# An antibody Fv against the U-box domain of Arabidopsis thaliana U-box domain-containing protein 16

Target sequence: NIPADFRCPITLELMRDPVVVATGQTYDRESIDLWIQSGHNTCPKTGQVLKHTSLVPNRALKNLIVLWCRDQKIP

Starting Fv: VH: QVQLQESGPGLVKPSQTLSLTCSFSGFSLTNMFDQVGWIRQPSGKGLEWLAHITHRDVKEYNPSLKSRLTISKDTSKNQVSLKITSVTAADTAVYFCAHLIAGMNIFDYWGQGTLVTVSS VL: DIQMTQSTSSLSASVGDRVTITCRASQSVYNRLNWYQQKPGKAVKLLIYYASNLQSGVPSRFSGSGSGTDYTLTISSLQQEDFATYFCQQAEETPFTFGQGTKLEIK

Predicted structure:
């Protein structure tokens, strides 16, 4: 029932802190942090090498998720 | 040395429930990066993805079969199970389980497959 | 659903030949295209992931290319152990779908 755009591509769970990686793909921060800490230097969805590991909050998506959760009465 | 092994009934009568078990080693469903999926291949035909499951019990099913499929796991036993209800001859196939890399959607290690025949 | 088509179902070749197997998607899959090798009675083996990346342990004579809807698997110098069936698979969206396979046979 969770919209696909709100689910992390790695865990398939609702993103709590959506962040954008160097390739423009969005993941949950916890998930992509663990991916990188595990020794991977690639974007999971695209397979491309990440030019940098800086993570940028996806504030628009976060806002949409928060609104959806309120509408669905999810904490 | 990731290994997966399927086990199943061999022969199932129409309308019954087909139950399959995947036993695996070399990984566990204890982290977000390891998932297990089921793929089948009818005789002389292509491969069909059926379902996969994550360590936190998130499940995805092929929509064409979703009403008949149930995937489940037993993390402590390193097992994943698949049930298909109300089987017909169209469910006759070799059934494979495979390790799925989360996020990348790559089936990097497969079992050898187990044949299930649906016949009266 | 994204349909995957391997237009050649069977292909004959000799050891040493250069072989190309093609795969076409019904819509763009953005290089999220994997190639697998299947031999009777054996586990399916991943060869190429995301169109062109060689899986660890796979010989360098295997390569992949393509973009958009059109992808190819190439074996630069065919070996005896390469006679098998080859499948493509799109990883862009569920349901994950596979080509019907191309069986590579000894000429």
């Amino acid at each position: 029932n969770i919209p696909a755009d709100f689910r992390c591509p790695i865990t398939l769970e609702l993103m709590r802190d959506p962040v954008v990686v160097a390739t423009g793909q969005t993941y949950d921060r916890e998930s992509i942090d663990l991916w990188i800490q595990s020794g991977h230097n690639t974007c999971p969805k695209t397979g491309q090498v990440l030019k940098h590991t800086s993570l940028v909050p996806n504030r628009a998506l976060k806002n949409l998720i928060v609104l959806w959760c309120r509408d669905q009465k999810i904490p | 040395q990731v290994q997966l092994q399927e086990s199943g009934p061999g022969l199932v009568k129409p309308s019954q429930t087909l139950s399959l078990t995947c036993s695996f080693s070399g990984f566990s469903l204890t982290n977000m990066f390891d998932q297990v999926g089921w793929i089948r291949q009818p005789s002389g035909k292509g491969l069909e993805w059926l379902a996969h499951i994550t360590h936190r019990d998130v499940k995805e099913y092929n929509p064409s079969l979703k009403s008949r499929l149930t995937i489940s796991k037993d993390t402590s036993k390193n097992q994943v199970s698949l049930k298909i209800t109300s089987v017909t001859a169209a469910d006759t196939a070799v059934y494979f389980c495979a390790h799925l890399i989360a996020g990348m959607n790559i089936f990097d290690y497969w079992g050898q497959g187990t044949l299930v025949t649906v016949s009266s | 659903d994204i349909q995957m088509t391997q237009s050649t179902s069977s292909l004959s070749a000799s050891v040493g030949d250069r072989v190309t197997i093609t795969c076409r998607a019904s819509q763009s899959v953005y290089n999220r295209l994997n190639w697998y090798q299947q031999k009777p009675g054996k586990a399916v083996k991943l060869l190429i992931y995301y169109a062109s990346n060689l899986q660890s342990g796979v010989p360098s004579r295997f390569s992949g290319s393509g973009s958009g809807t059109d992808y190819t698997l190439t074996i630069s110098s065919l070996q005896q152990e390469d006679f098998a069936t080859y499948f493509c698979q799109q990883a862009e969206e569920t349901p994950f779908t596979f080509g019907q396979g191309t069986k590579l046979e000894i000429k």

The site combined two target loop segments, Arg7 to Glu13 and Cys43 to Gln48, with a helix carrying Ser31, Leu34 and Trp35. The heavy chain covered the first loop and the helix, while the light chain met the second loop around Lys45.

All structures and effects here were computed, and none was measured in an assay. Each mutant was built on the template, meaning the best design up to that point. Antibody residues are marked heavy or light and numbered sequentially along each chain.

## The heavy CDR2 edge and the surrounding loops

The first mutant changed heavy phenylalanine 33 to tryptophan and heavy valine 58 to glutamine. The phenylalanine had rested against target Leu34 and Trp35, and the valine against target Leu12 and Glu13. The pair greatly weakened predicted binding. No reliable pose emerged, so new contacts could not be read. A larger ring at the helix or a polar amide beside the target's Leu12 could have been responsible.

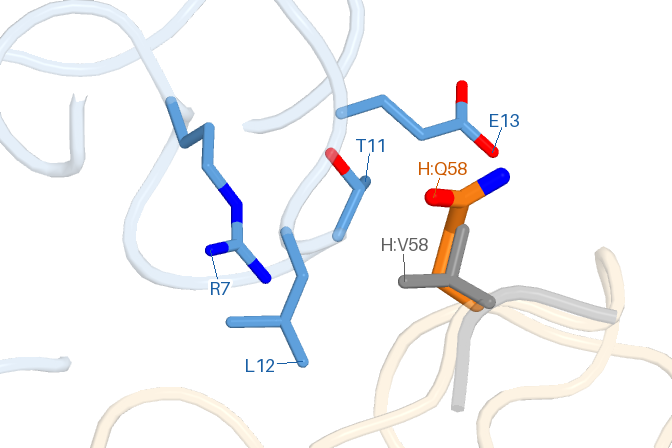
Heavy valine 58 to glutamine near target Arg7, Leu12 and Glu13, with the old side chain gray, the new one orange and target residues blue. Only one of the repeated predictions is pictured each time, with dashes for its possible hydrogen bonds; some don't hold up in repeat predictions, and the text doesn't count them.

Heavy glutamate 60 to glutamine was paired with light arginine 32 to isoleucine. The glutamate had formed a salt bridge with target Arg7 and touched Leu12, while the arginine had lain against target Lys45 and hydrogen-bonded to its backbone. The combination neither helped nor hurt computed binding, and the template stayed. The glutamine kept only the target Leu12 contact, and the isoleucine met target Lys45 and Thr46. Contacts shifted in both directions elsewhere, so gains may have offset the lost polar bonds.

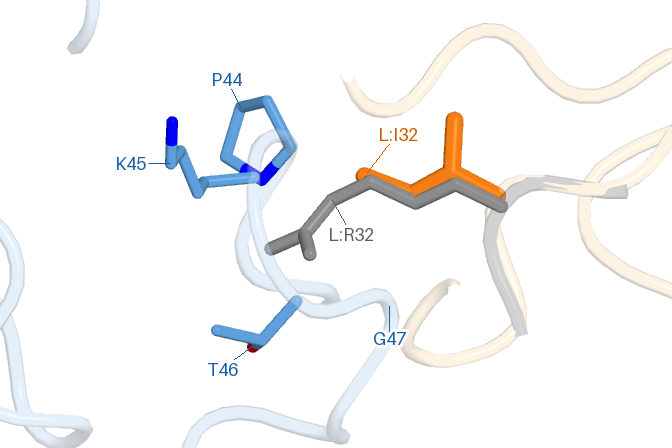
Light arginine 32 to isoleucine beside target Pro44 to Gly47, with the old binder laid onto the new pose.

Next came heavy glutamate 60 to leucine and heavy glycine 103 to leucine. The glutamate had engaged target Arg7 and Leu12, and the glycine had just grazed target Pro9, Ile10, Pro44 and Lys45. This complex was predicted to hold far less tightly than the template's, and its arrangement was uncertain. The glycine sat between the two target loops, where a leucine may not have fitted, although the lost charge could also have mattered.

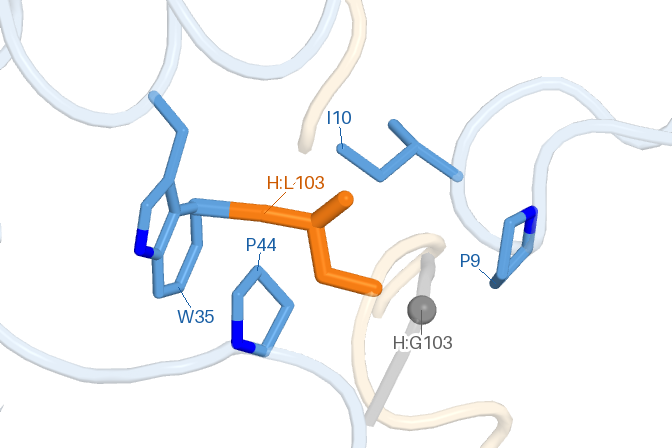
Heavy glycine 103 to leucine among target Pro9, Ile10, Trp35 and Pro44.

Another mutant combined heavy aspartate 34 to asparagine with heavy arginine 56 to asparagine. The aspartate had made no lasting target contact, whereas the arginine had formed a salt bridge with target Glu13. The predicted binding outlook was neutral, and neither substitution was kept. Heavy Asn56 hydrogen-bonded to that glutamate, and heavy Gly103 gained a backbone hydrogen bond with target Pro9. These may have compensated for the salt bridge.

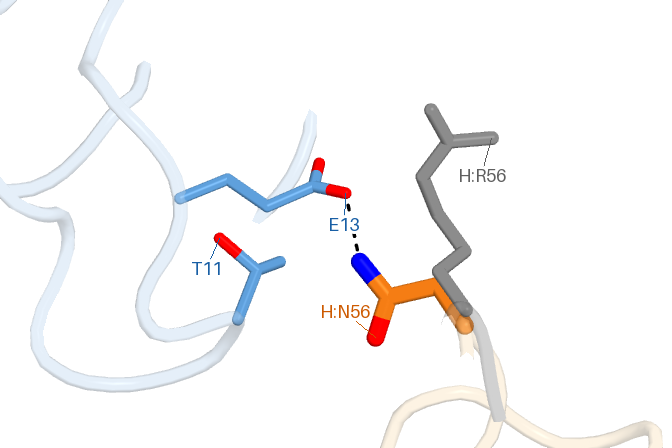
Heavy arginine 56 to asparagine beside target Thr11 and Glu13.

Heavy valine 58 to leucine, heavy glutamate 60 to serine and light arginine 32 to tyrosine were made together. On the target, the valine had touched Leu12 and Glu13, the glutamate Arg7 and Leu12, and the arginine Lys45. The substitutions sharply weakened modelled binding. The Fv could not be placed with confidence, and disturbing its hold on both loops at once may have been too much.

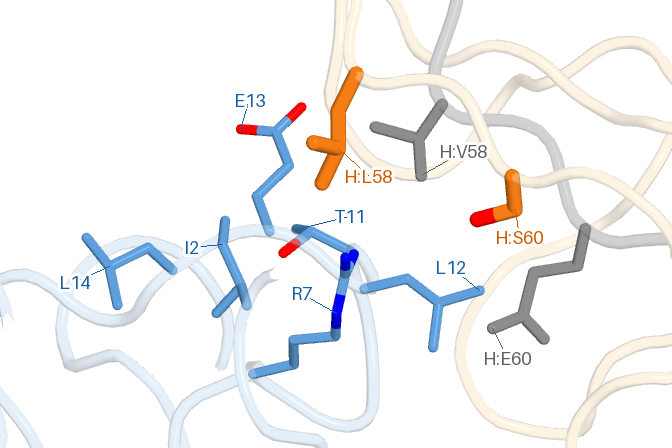
Heavy valine 58 to leucine and glutamate 60 to serine near target Arg7 and Thr11 to Leu14.

The next mutant carried heavy phenylalanine 33 to isoleucine, heavy valine 58 to tyrosine and light tyrosine 50 to tryptophan. The phenylalanine had met the target helix, and the valine target Leu12 and Glu13. The light tyrosine had covered target Lys45 to Gly47 and hydrogen-bonded to the backbone of Pro44 and Lys45. When evaluated, the set badly hurt predicted binding and gave no dependable pose. Tryptophan lacks tyrosine's hydroxyl, a plausible cost, but both heavy positions also changed shape.

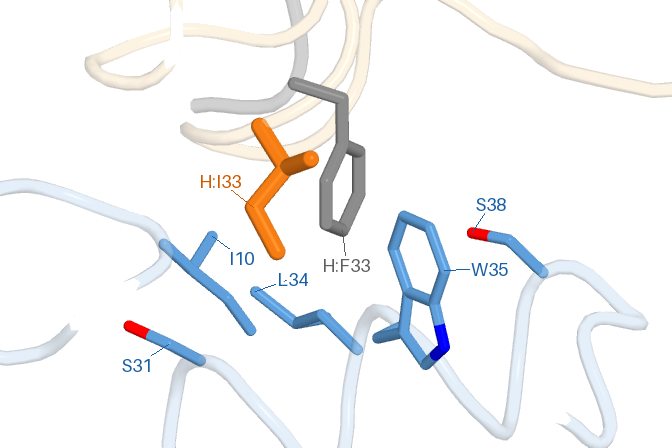
Heavy phenylalanine 33 to isoleucine facing target Leu34, Trp35 and Ser38.

## Around target Ile10 and Glu13

Heavy glutamine 35 to arginine came with heavy arginine 56 to serine. The glutamine had hydrogen-bonded to the backbone of target Ile10, and the arginine had paired with target Glu13. The mutant was expected to bind about as tightly as the template, which was retained. Heavy Arg35 bonded to the backbone of target Pro9 and Ile10 and touched Leu12, while heavy Ser56 hydrogen-bonded to target Glu13. The salt bridges to target Glu13 and Arg7 disappeared, perhaps cancelling those gains.

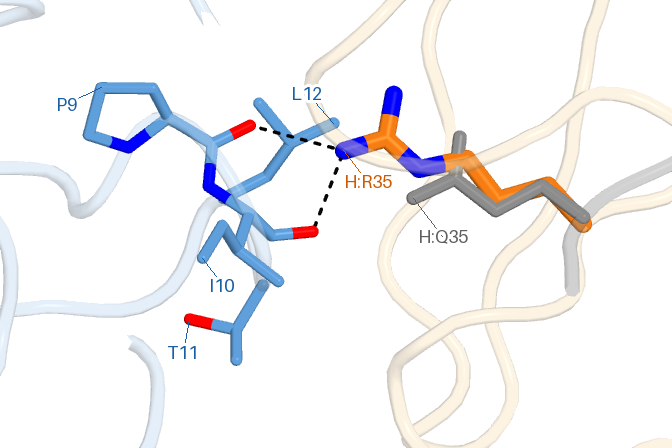
Heavy glutamine 35 to arginine beside target Pro9 to Leu12.

Heavy arginine 56 to tyrosine, heavy valine 58 to tyrosine and light arginine 32 to leucine followed. The two heavy residues had together covered target Leu12 and Glu13, and the light arginine had held target Lys45. The computed outlook for binding was strongly negative, with no trustworthy pose. Neighbouring aromatic rings may have crowded the first target loop, and both arginines were lost at the same time.

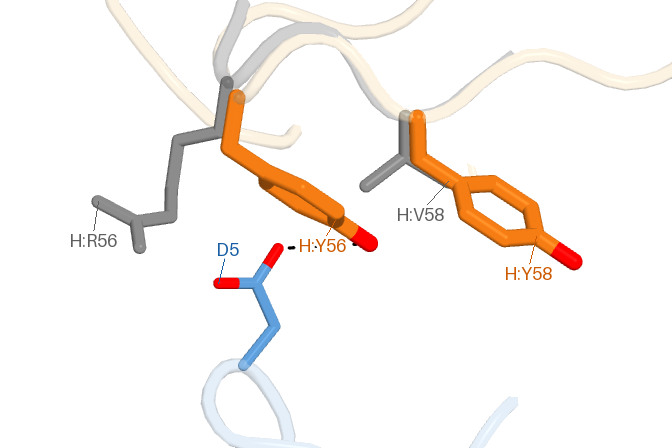
Heavy arginine 56 and valine 58, each to tyrosine, with target Asp5 drawn and the old binder laid onto the new pose.

In heavy CDR3, alanine 102 to methionine was combined with glycine 103 to glutamine. The alanine had sat against target Ile10, and the glycine had brushed both target loops. These substitutions greatly weakened predicted binding and left the docking uncertain. As with the earlier leucine at heavy position 103, lack of room was a reasonable explanation, though neither mutant changed the glycine alone.

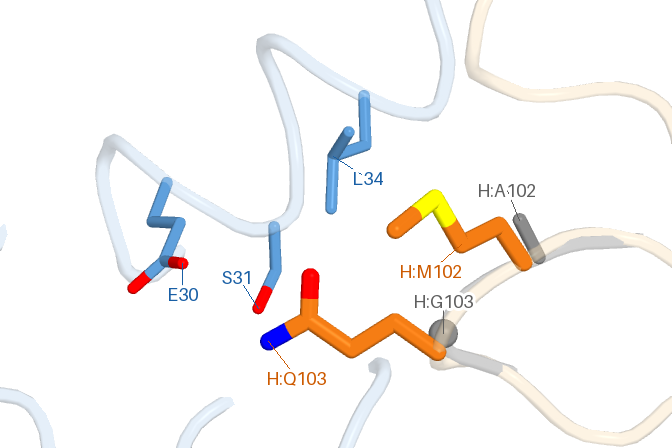
Heavy alanine 102 to methionine and glycine 103 to glutamine, with target Glu30, Ser31 and Leu34 drawn and the old binder laid onto the new pose.

Heavy arginine 56 to asparagine returned, now with heavy threonine 30 to serine and light valine 29 to isoleucine. Only the arginine had steadily touched the target, at Glu13. This combination hurt computed binding. The asparagine again hydrogen-bonded to target Glu13, but this time heavy Glu60 also lost its salt bridge to target Arg7. That may have contributed, although the mutant with heavy Arg35 had tolerated losing the same bridges.

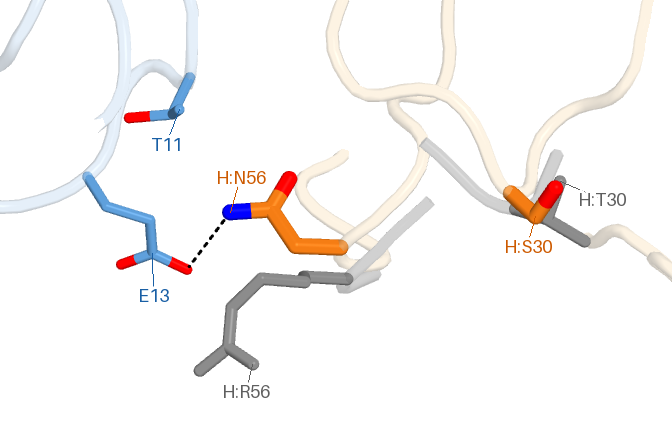
Heavy arginine 56 to asparagine and threonine 30 to serine, with target Thr11 and Glu13.

Heavy glutamine 35 to methionine was paired with heavy histidine 55 to tryptophan. The glutamine had bonded to the backbone of target Ile10, and the histidine had no consistent target partner. The mutant was predicted to bind more tightly than the template and replaced it. The methionine only skimmed target Leu12, and the tryptophan made no stable contact. The contacts did not explain the gain, but the glutamine's hydrogen bond appeared dispensable.

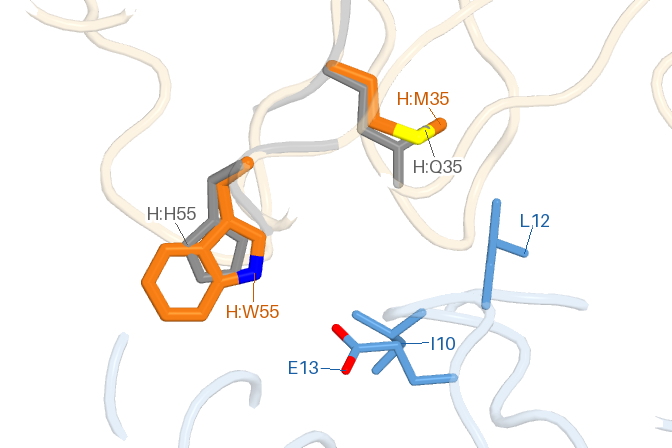
Heavy glutamine 35 to methionine and histidine 55 to tryptophan, with target Ile10, Leu12 and Glu13.

## The target helix and the light-chain rim

On this template, heavy methionine 32 to glutamine was tried with heavy glutamate 60 to aspartate. The methionine had nestled among target Ile10, Thr11, Ser31 and Leu34, and the glutamate here had touched only target Leu12. The predicted effect on binding was neutral, so neither was carried forward. The glutamine kept those neighbours and added hydrogen bonds to target Ser31, while the aspartate formed a salt bridge with target Arg7. The new bonds may only have repaid the cost of removing polar groups from water.

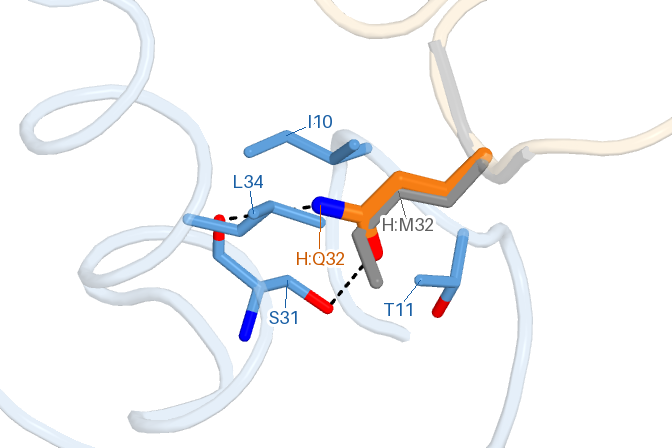
Heavy methionine 32 to glutamine among target Ile10, Thr11, Ser31 and Leu34.

Heavy arginine 56 to asparagine was then combined with light asparagine 53 to threonine and light threonine 94 to leucine. The arginine had paired with target Glu13, and neither light residue had held a steady contact. The set weakened modelled binding. Heavy Asn56 hydrogen-bonded to target Glu13, but heavy Met32 lost target Ile10 and Thr11, and heavy Glu60 lost target Leu12. Looser packing along that loop was a possible cause.

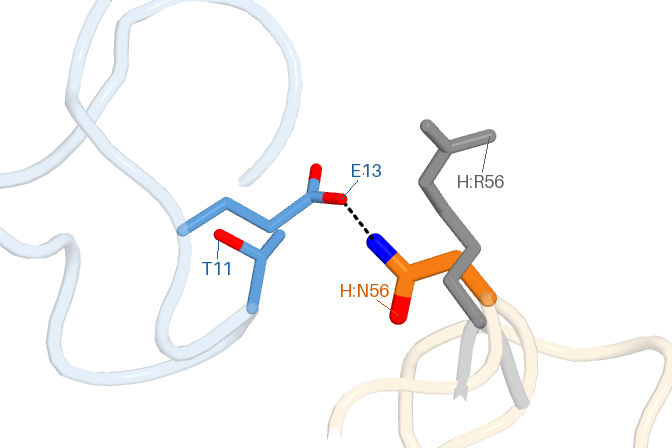
Heavy arginine 56 to asparagine, shown with target Thr11 and Glu13.

The next mutant reverted heavy tryptophan 55 to histidine and added light tyrosine 30 to histidine and light asparagine 53 to arginine. None of the outgoing residues had persistently touched the target. The changes helped predicted binding, and this became the template. Light Arg53 hydrogen-bonded to the backbone of target Gly47, while neither histidine found a lasting partner. Arginine's long reach to a backbone carbonyl was a plausible reason, though its contribution was not isolated.

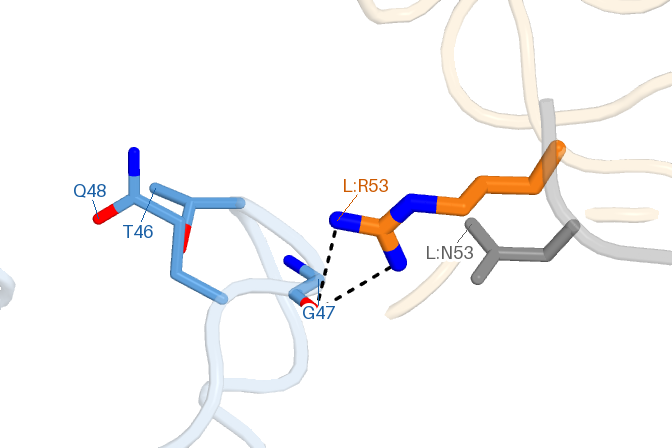
Light asparagine 53 to arginine beside target Thr46, Gly47 and Gln48.

Heavy methionine 32 to lysine, heavy glutamate 60 to glutamine and light arginine 32 to methionine came together. On the target, the methionine had spanned Ile10, Thr11, Ser31 and Leu34, the glutamate had engaged Arg7 and Leu12, and the arginine had bonded to the Lys45 backbone despite their like charges. The complex was computed to be far weaker than the template's. Heavy Lys32 gained a salt bridge to target Glu30 and a hydrogen bond to Ser31 but lost Ile10, and the other two positions lost their polar bonds. A similar pair of changes at those two had been tolerated earlier, so suspicion fell on placing a charge in a largely nonpolar patch.

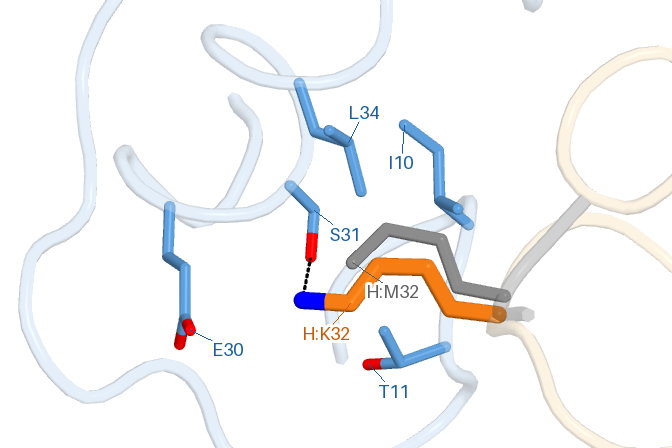
Heavy methionine 32 to lysine among target Ile10, Thr11, Glu30, Ser31 and Leu34.

## Heavy position 35 and the CDR3 loops

Heavy methionine 35 to glutamine, a reversion, was paired with light threonine 94 to valine. The methionine had lightly brushed target Leu12, and the threonine had no regular contact. The expected binding outlook was neutral, and the template stood. The glutamine regained its bond to the target Ile10 backbone, the valine stayed clear, and heavy Glu60 lost touch with target Leu12. Again, that hydrogen bond seemed to offer little net benefit.

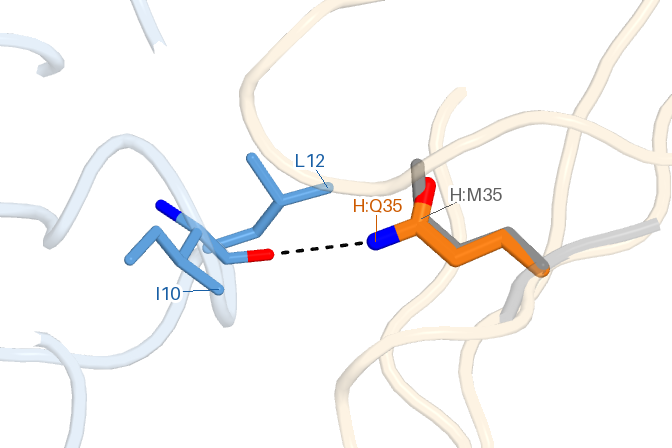
Heavy methionine 35 to glutamine near target Ile10 and Leu12.

Heavy methionine 35 to arginine came with heavy methionine 104 to proline. The former had grazed target Leu12, and the latter had leaned on target Trp35 and Pro44. The substitutions had no clear effect on predicted binding and were not kept. The arginine bonded to the backbone of target Pro9 and Ile10 and met Leu12, while the proline retained only target Trp35. Added hydrogen bonds may have balanced lost packing.

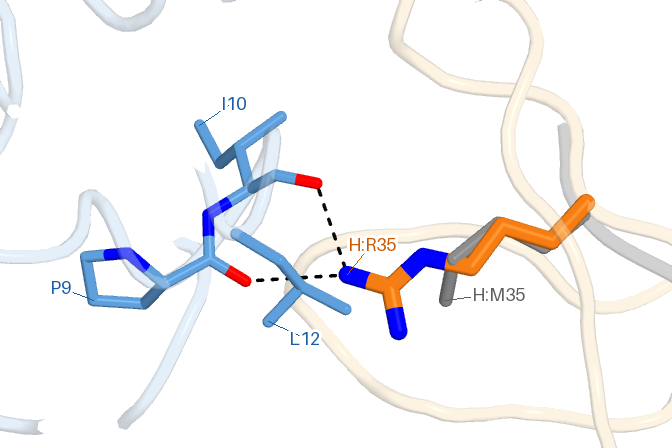
Heavy methionine 35 to arginine near target Pro9, Ile10 and Leu12.

Heavy asparagine 105 to aspartate was combined with light threonine 94 to valine. Neither original residue had steadily contacted the target. The pair slightly helped computed binding and was carried forward. Neither new residue engaged the target, so the contacts left this unexplained. The valine had appeared in a neutral mutant, which pointed tentatively to the aspartate without isolating it.

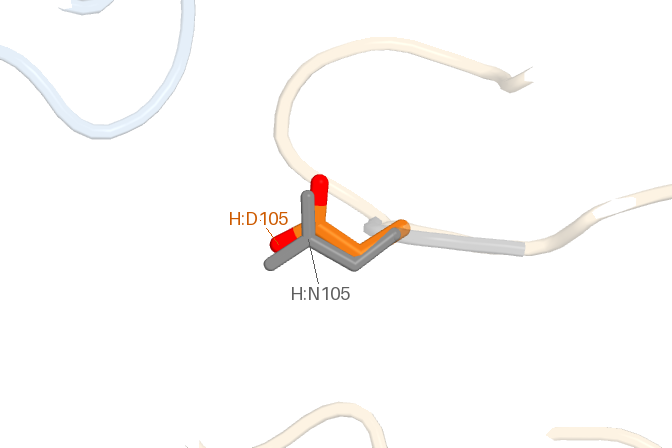
Heavy asparagine 105 to aspartate, with no target residue close enough to draw.

## The whole interface

That last mutant was the best overall, with a confidently modelled interface and far better predicted binding than the start. It differed from the start by heavy Met35 and Asp105 and light His30, Arg53 and Val94.

Final Fv: VH: QVQLQESGPGLVKPSQTLSLTCSFSGFSLTNMFDMVGWIRQPSGKGLEWLAHITHRDVKEYNPSLKSRLTISKDTSKNQVSLKITSVTAADTAVYFCAHLIAGMDIFDYWGQGTLVTVSS VL: DIQMTQSTSSLSASVGDRVTITCRASQSVHNRLNWYQQKPGKAVKLLIYYASRLQSGVPSRFSGSGSGTDYTLTISSLQQEDFATYFCQQAEEVPFTFGQGTKLEIK

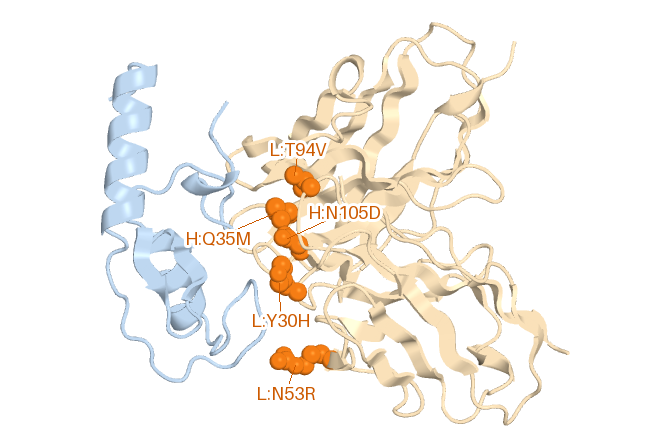
The final complex, with the target pale blue, the binder pale orange and side chains that differ from the start as orange spheres.

The predictions favored a nonpolar centre, with heavy Met32, Phe33, Ala102 and Met104 covering target Ile10, Leu34, Trp35 and Pro44. Glutamine was tolerated at heavy position 32, and heavy position 35 did not need to form a hydrogen bond. At the edge, they favored compact heavy Val58 against target Leu12, flanked by heavy Arg56 and Glu60 opposite the charges of target Glu13 and Arg7, although those salt bridges could sometimes be traded away. Along target Pro44 to Gly47, they favored long hydrogen-bond donors to the backbone, supplied by light Arg32, Tyr50 and Arg53.

The predictions argued against enlarging heavy Val58 or Gly103, replacing heavy Phe33 or light Tyr50, and putting lysine at heavy position 32. Each of these cautions rested on mutants with several substitutions. The designs predicted to improve all kept the main packing residues and changed only positions with little or no packing against the target.